Client: The target is a DUF6527 family protein from Acinetobacter, possibly a single domain of it: MKVQDFDGWYEHKCPGCNELHFIAVDEPFENGQQWTFNRDVNKPTFSPSINIVGKCHYFIKDGFIQYCSDSKHELAGQTIELPDMG

My starting nanobody is: EVQLQASGGGLVQAGGSLRLSCAASGRKSNIRFIAWFRQAPGKEREFVTAITIKTGSTSYTDSVKGRFTISRDNAKNTVYLEMNSLKPEDTAVYYCATFKRRYGPIGLSDDEMDYWGQGTQVTVSS

Modelled complex:
Amino acid sequence: MKVQDFDGWYEHKCPGCNELHFIAVDEPFENGQQWTFNRDVNKPTFSPSINIVGKCHYFIKDGFIQYCSDSKHELAGQTIELPDMG
Amino acid sequence: EVQLQASGGGLVQAGGSLRLSCAASGRKSNIRFIAWFRQAPGKEREFVTAITIKTGSTSYTDSVKGRFTISRDNAKNTVYLEMNSLKPEDTAVYYCATFKRRYGPIGLSDDEMDYWGQGTQVTVSS
């Protein structure tokens, strides 16, 4: 699986940041932000984009992570397959 | 303000086990999770594992999966890290941490944490 439930937030590996990131799905973040999720843990799609300001900005579609060019790492502007959570 | 205290480190032979504790005190309103980080000499501090306080959901970095188990005792405001099958590579100062601000998407990294406990040394000899 490429994403895993973490108490209503879904986590995934981010190859660009070399860390795990959260996306609020079943529980919102403190500011009320929440994402839609297609419920496919093997080919996940979340909407809208995920923006960790000043660090990482991307879309997750069909099991791929599509980095926006304003991401602050070497994979900015690239699209790669999400790694498995292990 | 939240205060975290990590303890339980020590010297152990490779293949051995240790149990670390992270006790939370102070004004603990709505800590969502506690995470463990470790820092080996000359290395960056890295994420190890985390547990949510409310539901007990867990996350692990790949290098410790199957060997480390995080758990919680909410009555004692304490999180435990049981470390089994220890390797020399696990030698590090171990820290527990959390954050108070939960605005927007976040990562499990040391720069996202606001509150840090003092570390506890774990040394694994070959």

Where does it sit?

Consultant: On strands carrying the target's Phe6, Trp9, Leu20 and Phe22, and loops carrying Asp7 and Phe29 to Asn31. The nanobody's CDR1 and CDR2 gather around target Phe6 and Asp7, while CDR3 runs alongside target Leu20 and Phe22. Numbering is sequential along each chain. All structures and outcomes here are computed, with no experimental check.

Client: What do R32Y in CDR1 and S57D in CDR2 do?

Consultant: They give a predicted loss. Arg32 and Ser57 both start out hydrogen-bonded to the backbone of target Asp7. The edited nanobody has no reliable placement, so repulsion between Asp57 and that aspartate is only a possibility.

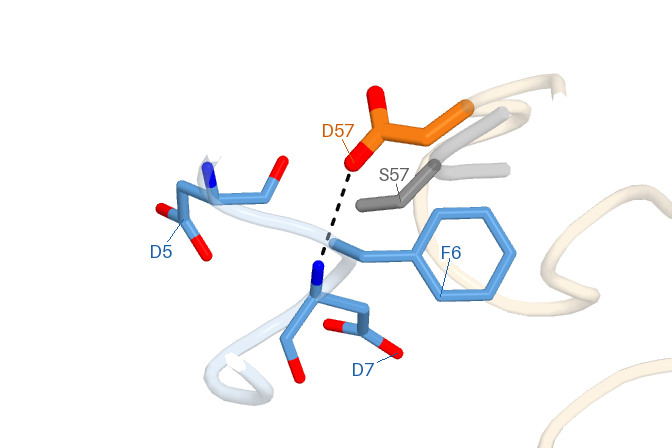
S57D near target Asp5, Phe6 and Asp7, with the old side chain gray, the new one orange and target residues blue. Here and below, any dashes link polar atoms that lie close in one sampled model; a bond that most other predictions lack is treated as absent in the text.

Client: And S59D in CDR2 with R102F in CDR3?

Consultant: This pair is predicted to be harmful. Ser59 hydrogen-bonds to target Glu11, which an aspartate might repel, while Arg102 only grazes the target. The new arrangement is too uncertain to test that idea.

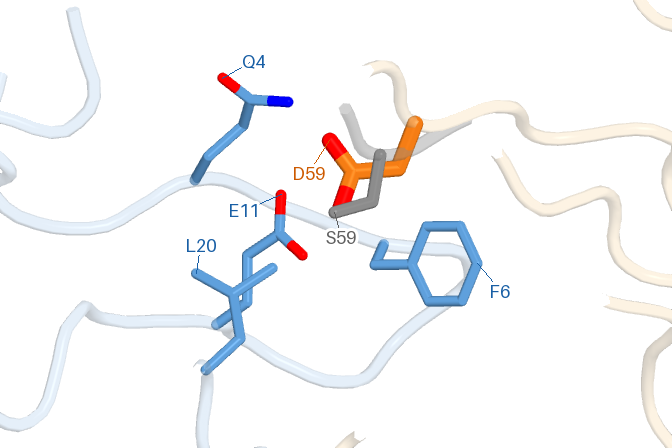
S59D with target Gln4, Phe6, Glu11 and Leu20.

Client: What about R32S, S57G and T58R?

Consultant: The result is a predicted loss. Ser32 keeps no steady contact, Gly57 gives up the hydrogen bond to target Asp7, and Arg58 lacks Thr58's backbone bond to target Gln4. CDR1 and CDR2 appear to loosen together, with no single edit isolated.

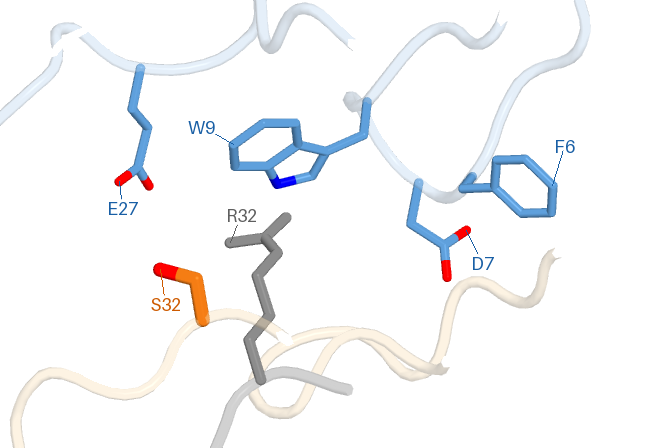
R32S with target Phe6, Asp7, Trp9 and Glu27.

Client: How does G107S in CDR3 fare?

Consultant: It is predicted to be harmless. Glycine hardly reaches the target, whereas serine's hydroxyl hydrogen-bonds to target Glu19. That brings no clear advantage, so the start remains the running best.

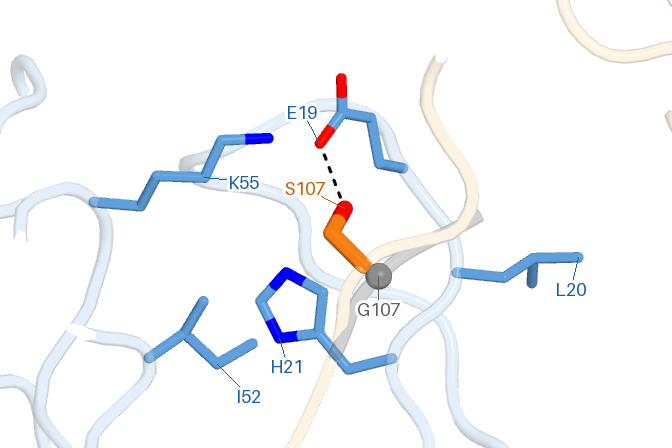
G107S among target Glu19, Leu20, His21, Ile52 and Lys55.

Client: Suppose I combine I51Y and S59Y in CDR2 with G107W?

Consultant: You get a large predicted loss. Ile51 and Gly107 make only glancing contact beforehand, and Ser59 bonds to target Glu11. The added rings may crowd the interface, but no trustworthy structure emerges to show it.

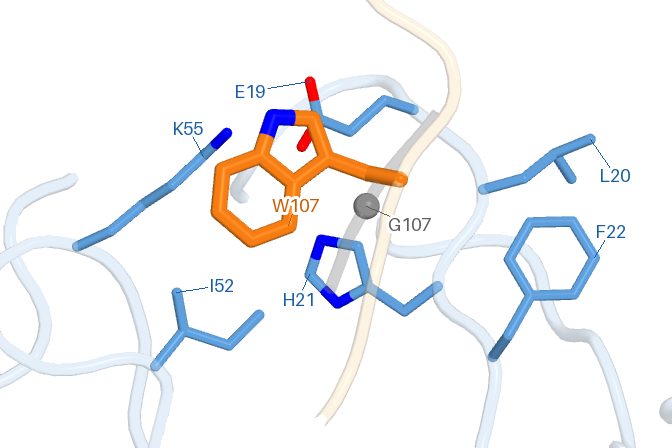
G107W with target Glu19, Leu20, His21, Phe22, Ile52 and Lys55.

Client: What about F33H in CDR1 with R102L?

Consultant: Together they are predicted to be harmful. Leu102 gains packing against target Trp9 and Phe29, but His33 leaves target Phe6 for Trp9. Ser57 also loses its bond to target Asp7, and Ile106 its packing against target Phe22. Those losses may outweigh the new contacts.

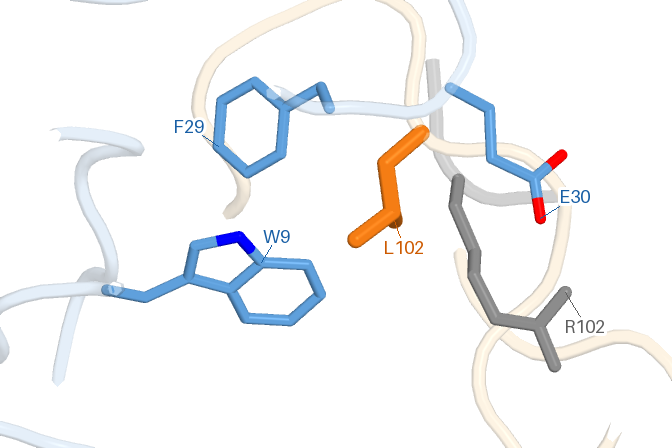
R102L beside target Trp9, Phe29 and Glu30.

Client: And I51V, S57K and R102K?

Consultant: The prediction is essentially unchanged. Lys57 trades serine's bond to target Asp7 for a salt bridge with target Asp5, and still rests against Phe6, so a positive charge seems tolerated there. Val51 and Lys102 stay peripheral. These edits are not kept.

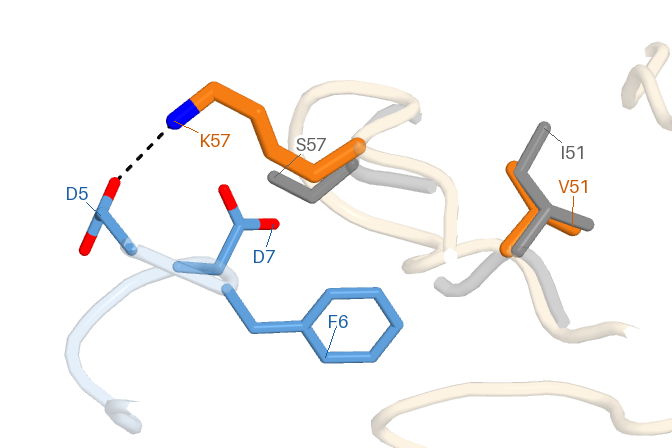
S57K and I51V near target Asp5, Phe6 and Asp7.

Client: What does S59Y do alone?

Consultant: It brings a predicted loss. Tyrosine keeps the bond to target Glu11 and extends its packing to Glu11 and Leu20. However, framework Phe47 loses target Leu20, Thr55 loses its packing on target Asp7, and Ser57 loses target Phe6. The ring probably displaces its neighbors.

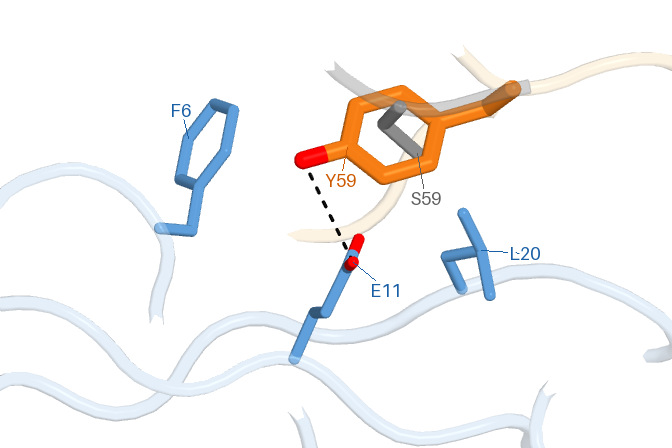
S59Y with target Phe6, Glu11 and Leu20.

Client: And T58M in CDR2?

Consultant: That is predicted to be neutral, and is not carried forward. Both residues bond to target Gln4 through the backbone, which plausibly explains why the swap matters little.

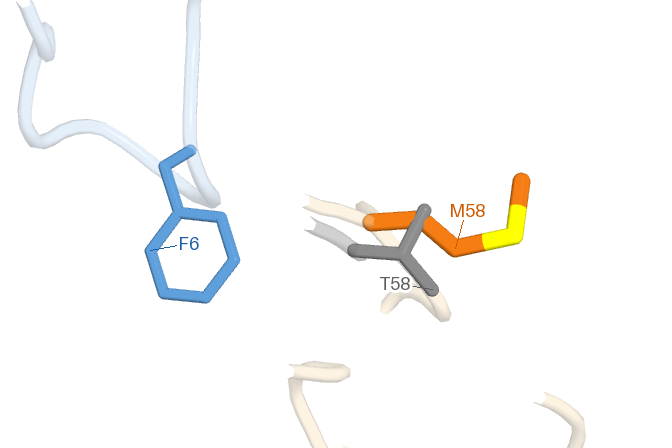
T58M near target Phe6.

Client: How about T52V and T55S, both in CDR2?

Consultant: A predicted loss follows. Val52 packs against target Phe6 and Asp7 as threonine does, but Ser55 lacks Thr55's hydrogen bond to Asp7. Binder Ser57 and Thr58 lose their bonds too, suggesting that even conservative edits can shift this loop.

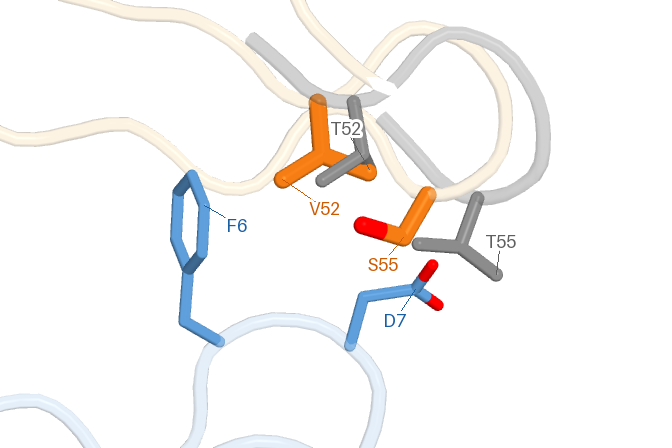
T52V and T55S beside target Phe6 and Asp7.

Client: What happens with R32Y, A50R in CDR2 and L108H in CDR3?

Consultant: They are predicted to be very harmful. They replace the arginine bonded to target Asp7, a small residue near target Phe6, and a leucine lying against target Leu20 and Phe22. Polar groups may suit those last two greasy spots poorly, but the docking is too uncertain to say.

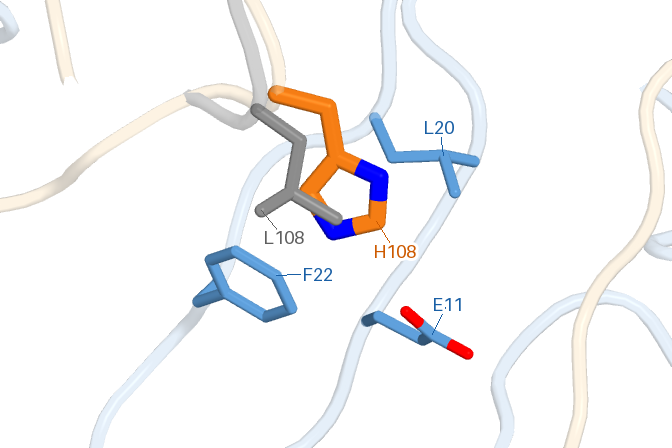
L108H with target Glu11, Leu20 and Phe22.

Client: And T55D in CDR2 with I106F in CDR3?

Consultant: They give a large predicted gain and become the running best. Ile106 packs only against target Phe22, whereas phenylalanine also reaches Trp9 and Phe29, keeping the backbone bond to Phe22. Asp55 gives up a hydrogen bond and sits near the like-charged target Asp5 and Asp7. Filling the aromatic cluster is the likelier benefit, though neither edit is tested alone.

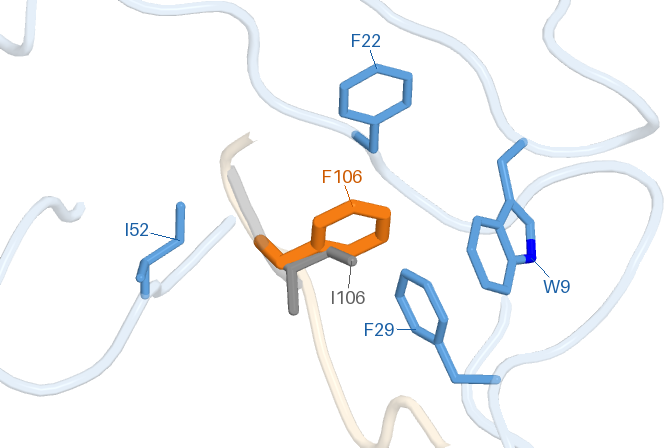
I106F among target Trp9, Phe22, Phe29 and Ile52.

Client: What does R32M do to that design?

Consultant: It causes a large predicted loss. Methionine still lies against target Trp9 but cannot supply arginine's hydrogen bond to the Asp7 backbone. Salt bridges from binder Asp111 and Glu112 to target Lys55 do not compensate. This lone edit suggests that arginine's charged tip matters.

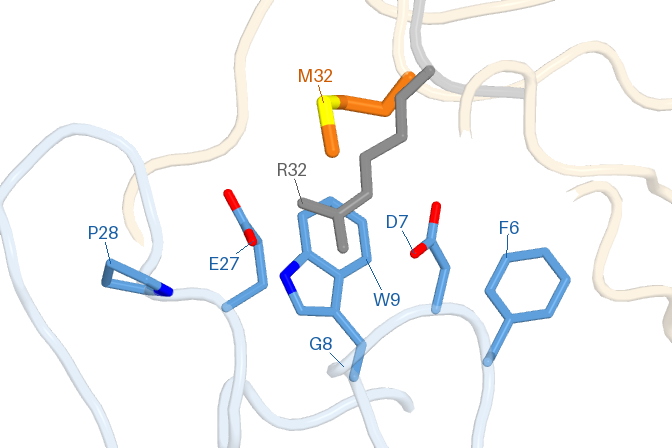
R32M with target Phe6, Asp7, Gly8, Trp9, Glu27 and Pro28.

Client: And G104R in CDR3?

Consultant: It is predicted to be helpful, and joins the running best. Glycine only brushes target Phe29 and Gln33, while arginine reaches Val53. Binder Asp111 also forms a salt bridge with target Lys55. The longer side chain may add useful contact surface.

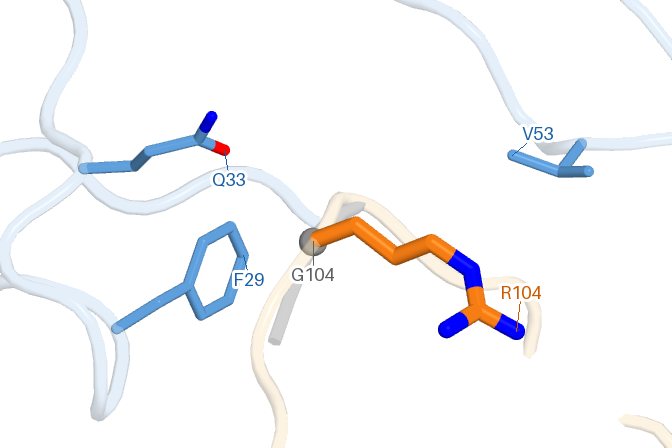
G104R with target Phe29, Gln33 and Val53.

Client: What about R32I, T52L and R104V?

Consultant: That set produces a large predicted loss. It replaces the residues touching target Asp7, Trp9, Phe6 and Val53 with purely hydrophobic ones, and no dependable complex results. Losing Arg32 may be enough, judging by R32M.

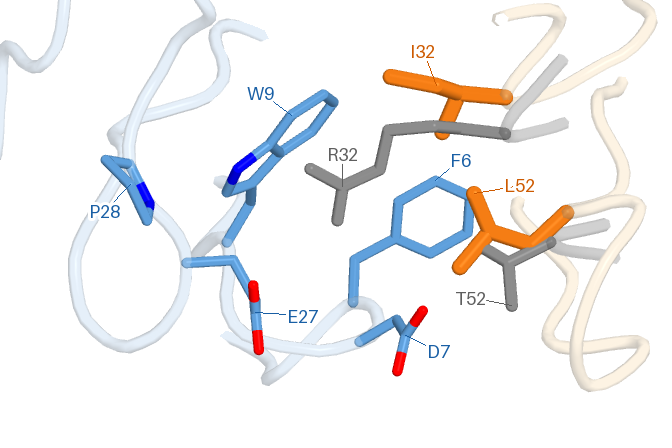
R32I and T52L near target Phe6, Asp7, Trp9, Glu27 and Pro28.

Client: And F33Q, S59L and, in CDR3, Y103T?

Consultant: These are predicted to be strongly harmful. Gln33 gains a bond to target Asp7, but Arg32 loses both Asp7 and target Trp9, perhaps displaced. Leu59 cannot hydrogen-bond to target Glu11, and Thr103 keeps target Asn31 but loses tyrosine's packing on Glu30. Blame cannot be pinned on one edit.

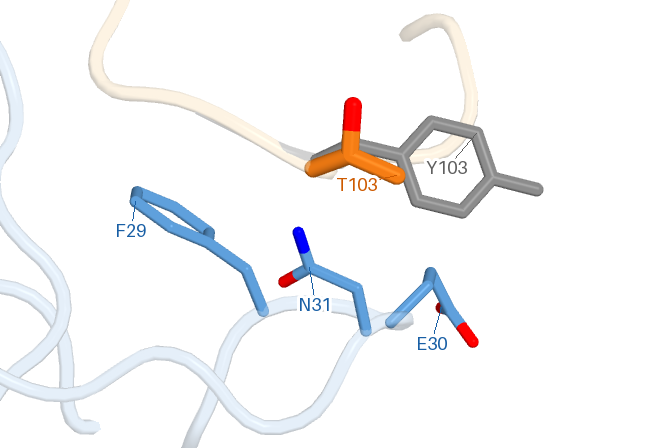
Y103T beside target Phe29, Glu30 and Asn31.

Client: How do D55S, T58M and R101Q in CDR3 fare?

Consultant: They amount to a predicted loss. Ser55 replaces a like-charge approach with a hydrogen bond to target Asp7, and Met58 keeps its backbone bond. Gln101, however, forfeits arginine's salt bridge with target Glu30. That is a plausible cause, although Asp55 may help in ways the contacts do not reveal.

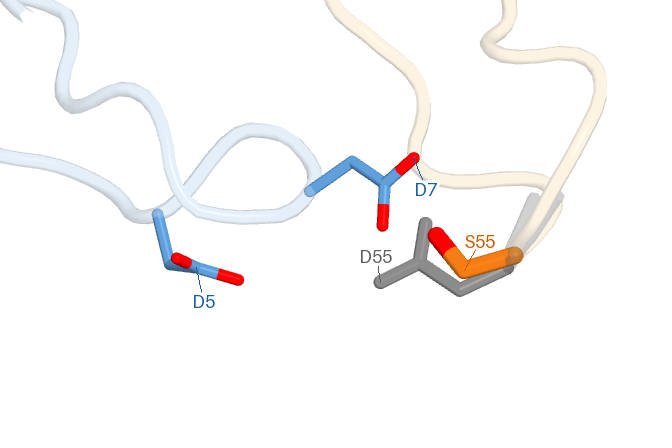
D55S near target Asp5 and Asp7.

Client: And Y103E, G107S and L108M, all in CDR3?

Consultant: They give a predicted gain and are kept. Glu103 retains the backbone bond to target Asn31 while dropping Glu30. Ser107 adds a bond to target Glu19, and Met108 preserves leucine's backbone bond to target Leu20 and packing against Phe22. Since G107S alone is neutral in the starting design, the contacts leave the gain largely unexplained.

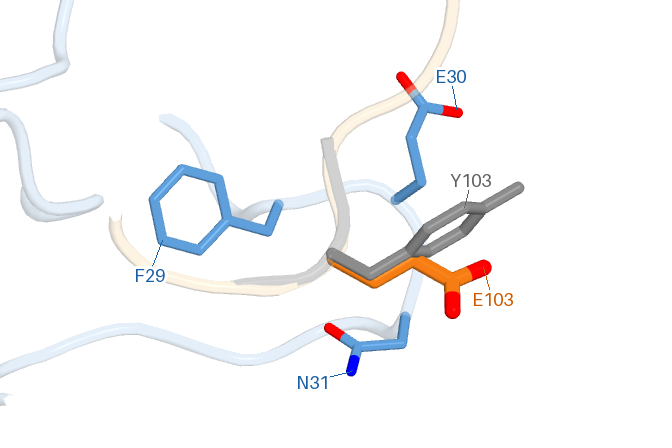
Y103E with target Phe29, Glu30 and Asn31.

Client: Which design is best overall?

Consultant: That one, carrying T55D, Y103E, G104R, I106F, G107S and L108M. It shows a large predicted gain over the start, with a confidently modelled interface: EVQLQASGGGLVQAGGSLRLSCAASGRKSNIRFIAWFRQAPGKEREFVTAITIKDGSTSYTDSVKGRFTISRDNAKNTVYLEMNSLKPEDTAVYYCATFKRRERPFSMSDDEMDYWGQGTQVTVSS

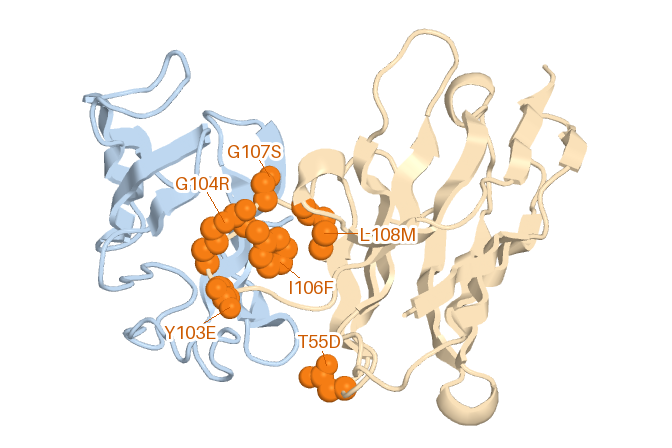
The final complex, with the target pale blue, the binder pale orange and side chains that differ from the start as orange spheres.

Client: So what does this target want from a binder?

Consultant: The predictions favor a CDR3 that bonds backbone to backbone with target Leu20 and Phe22 and covers the nearby aromatic surface. That means phenylalanine at binder position 106, against target Trp9, Phe22 and Phe29, with Pro105 beside it and leucine or methionine at 108. Arginine is favored over glycine at 104, though its contact with target Val53 is not steady in the final design.

They also favor Arg32, bonded to the backbone of target Asp7, and Phe33 against target Phe6. Position 59 seems to need a small hydroxyl side chain facing target Glu11, and Arg101 appears worth keeping opposite target Glu30. There is more latitude at 58 and 103, whose hydrogen bonds use the backbone.

The predictions argue against replacing Arg32 or putting bulk at 59, and more tentatively against aspartate at 57 or 59. Extra contacts are unlikely to help when they cost the neighboring residues their hold around target Phe6 and Asp7.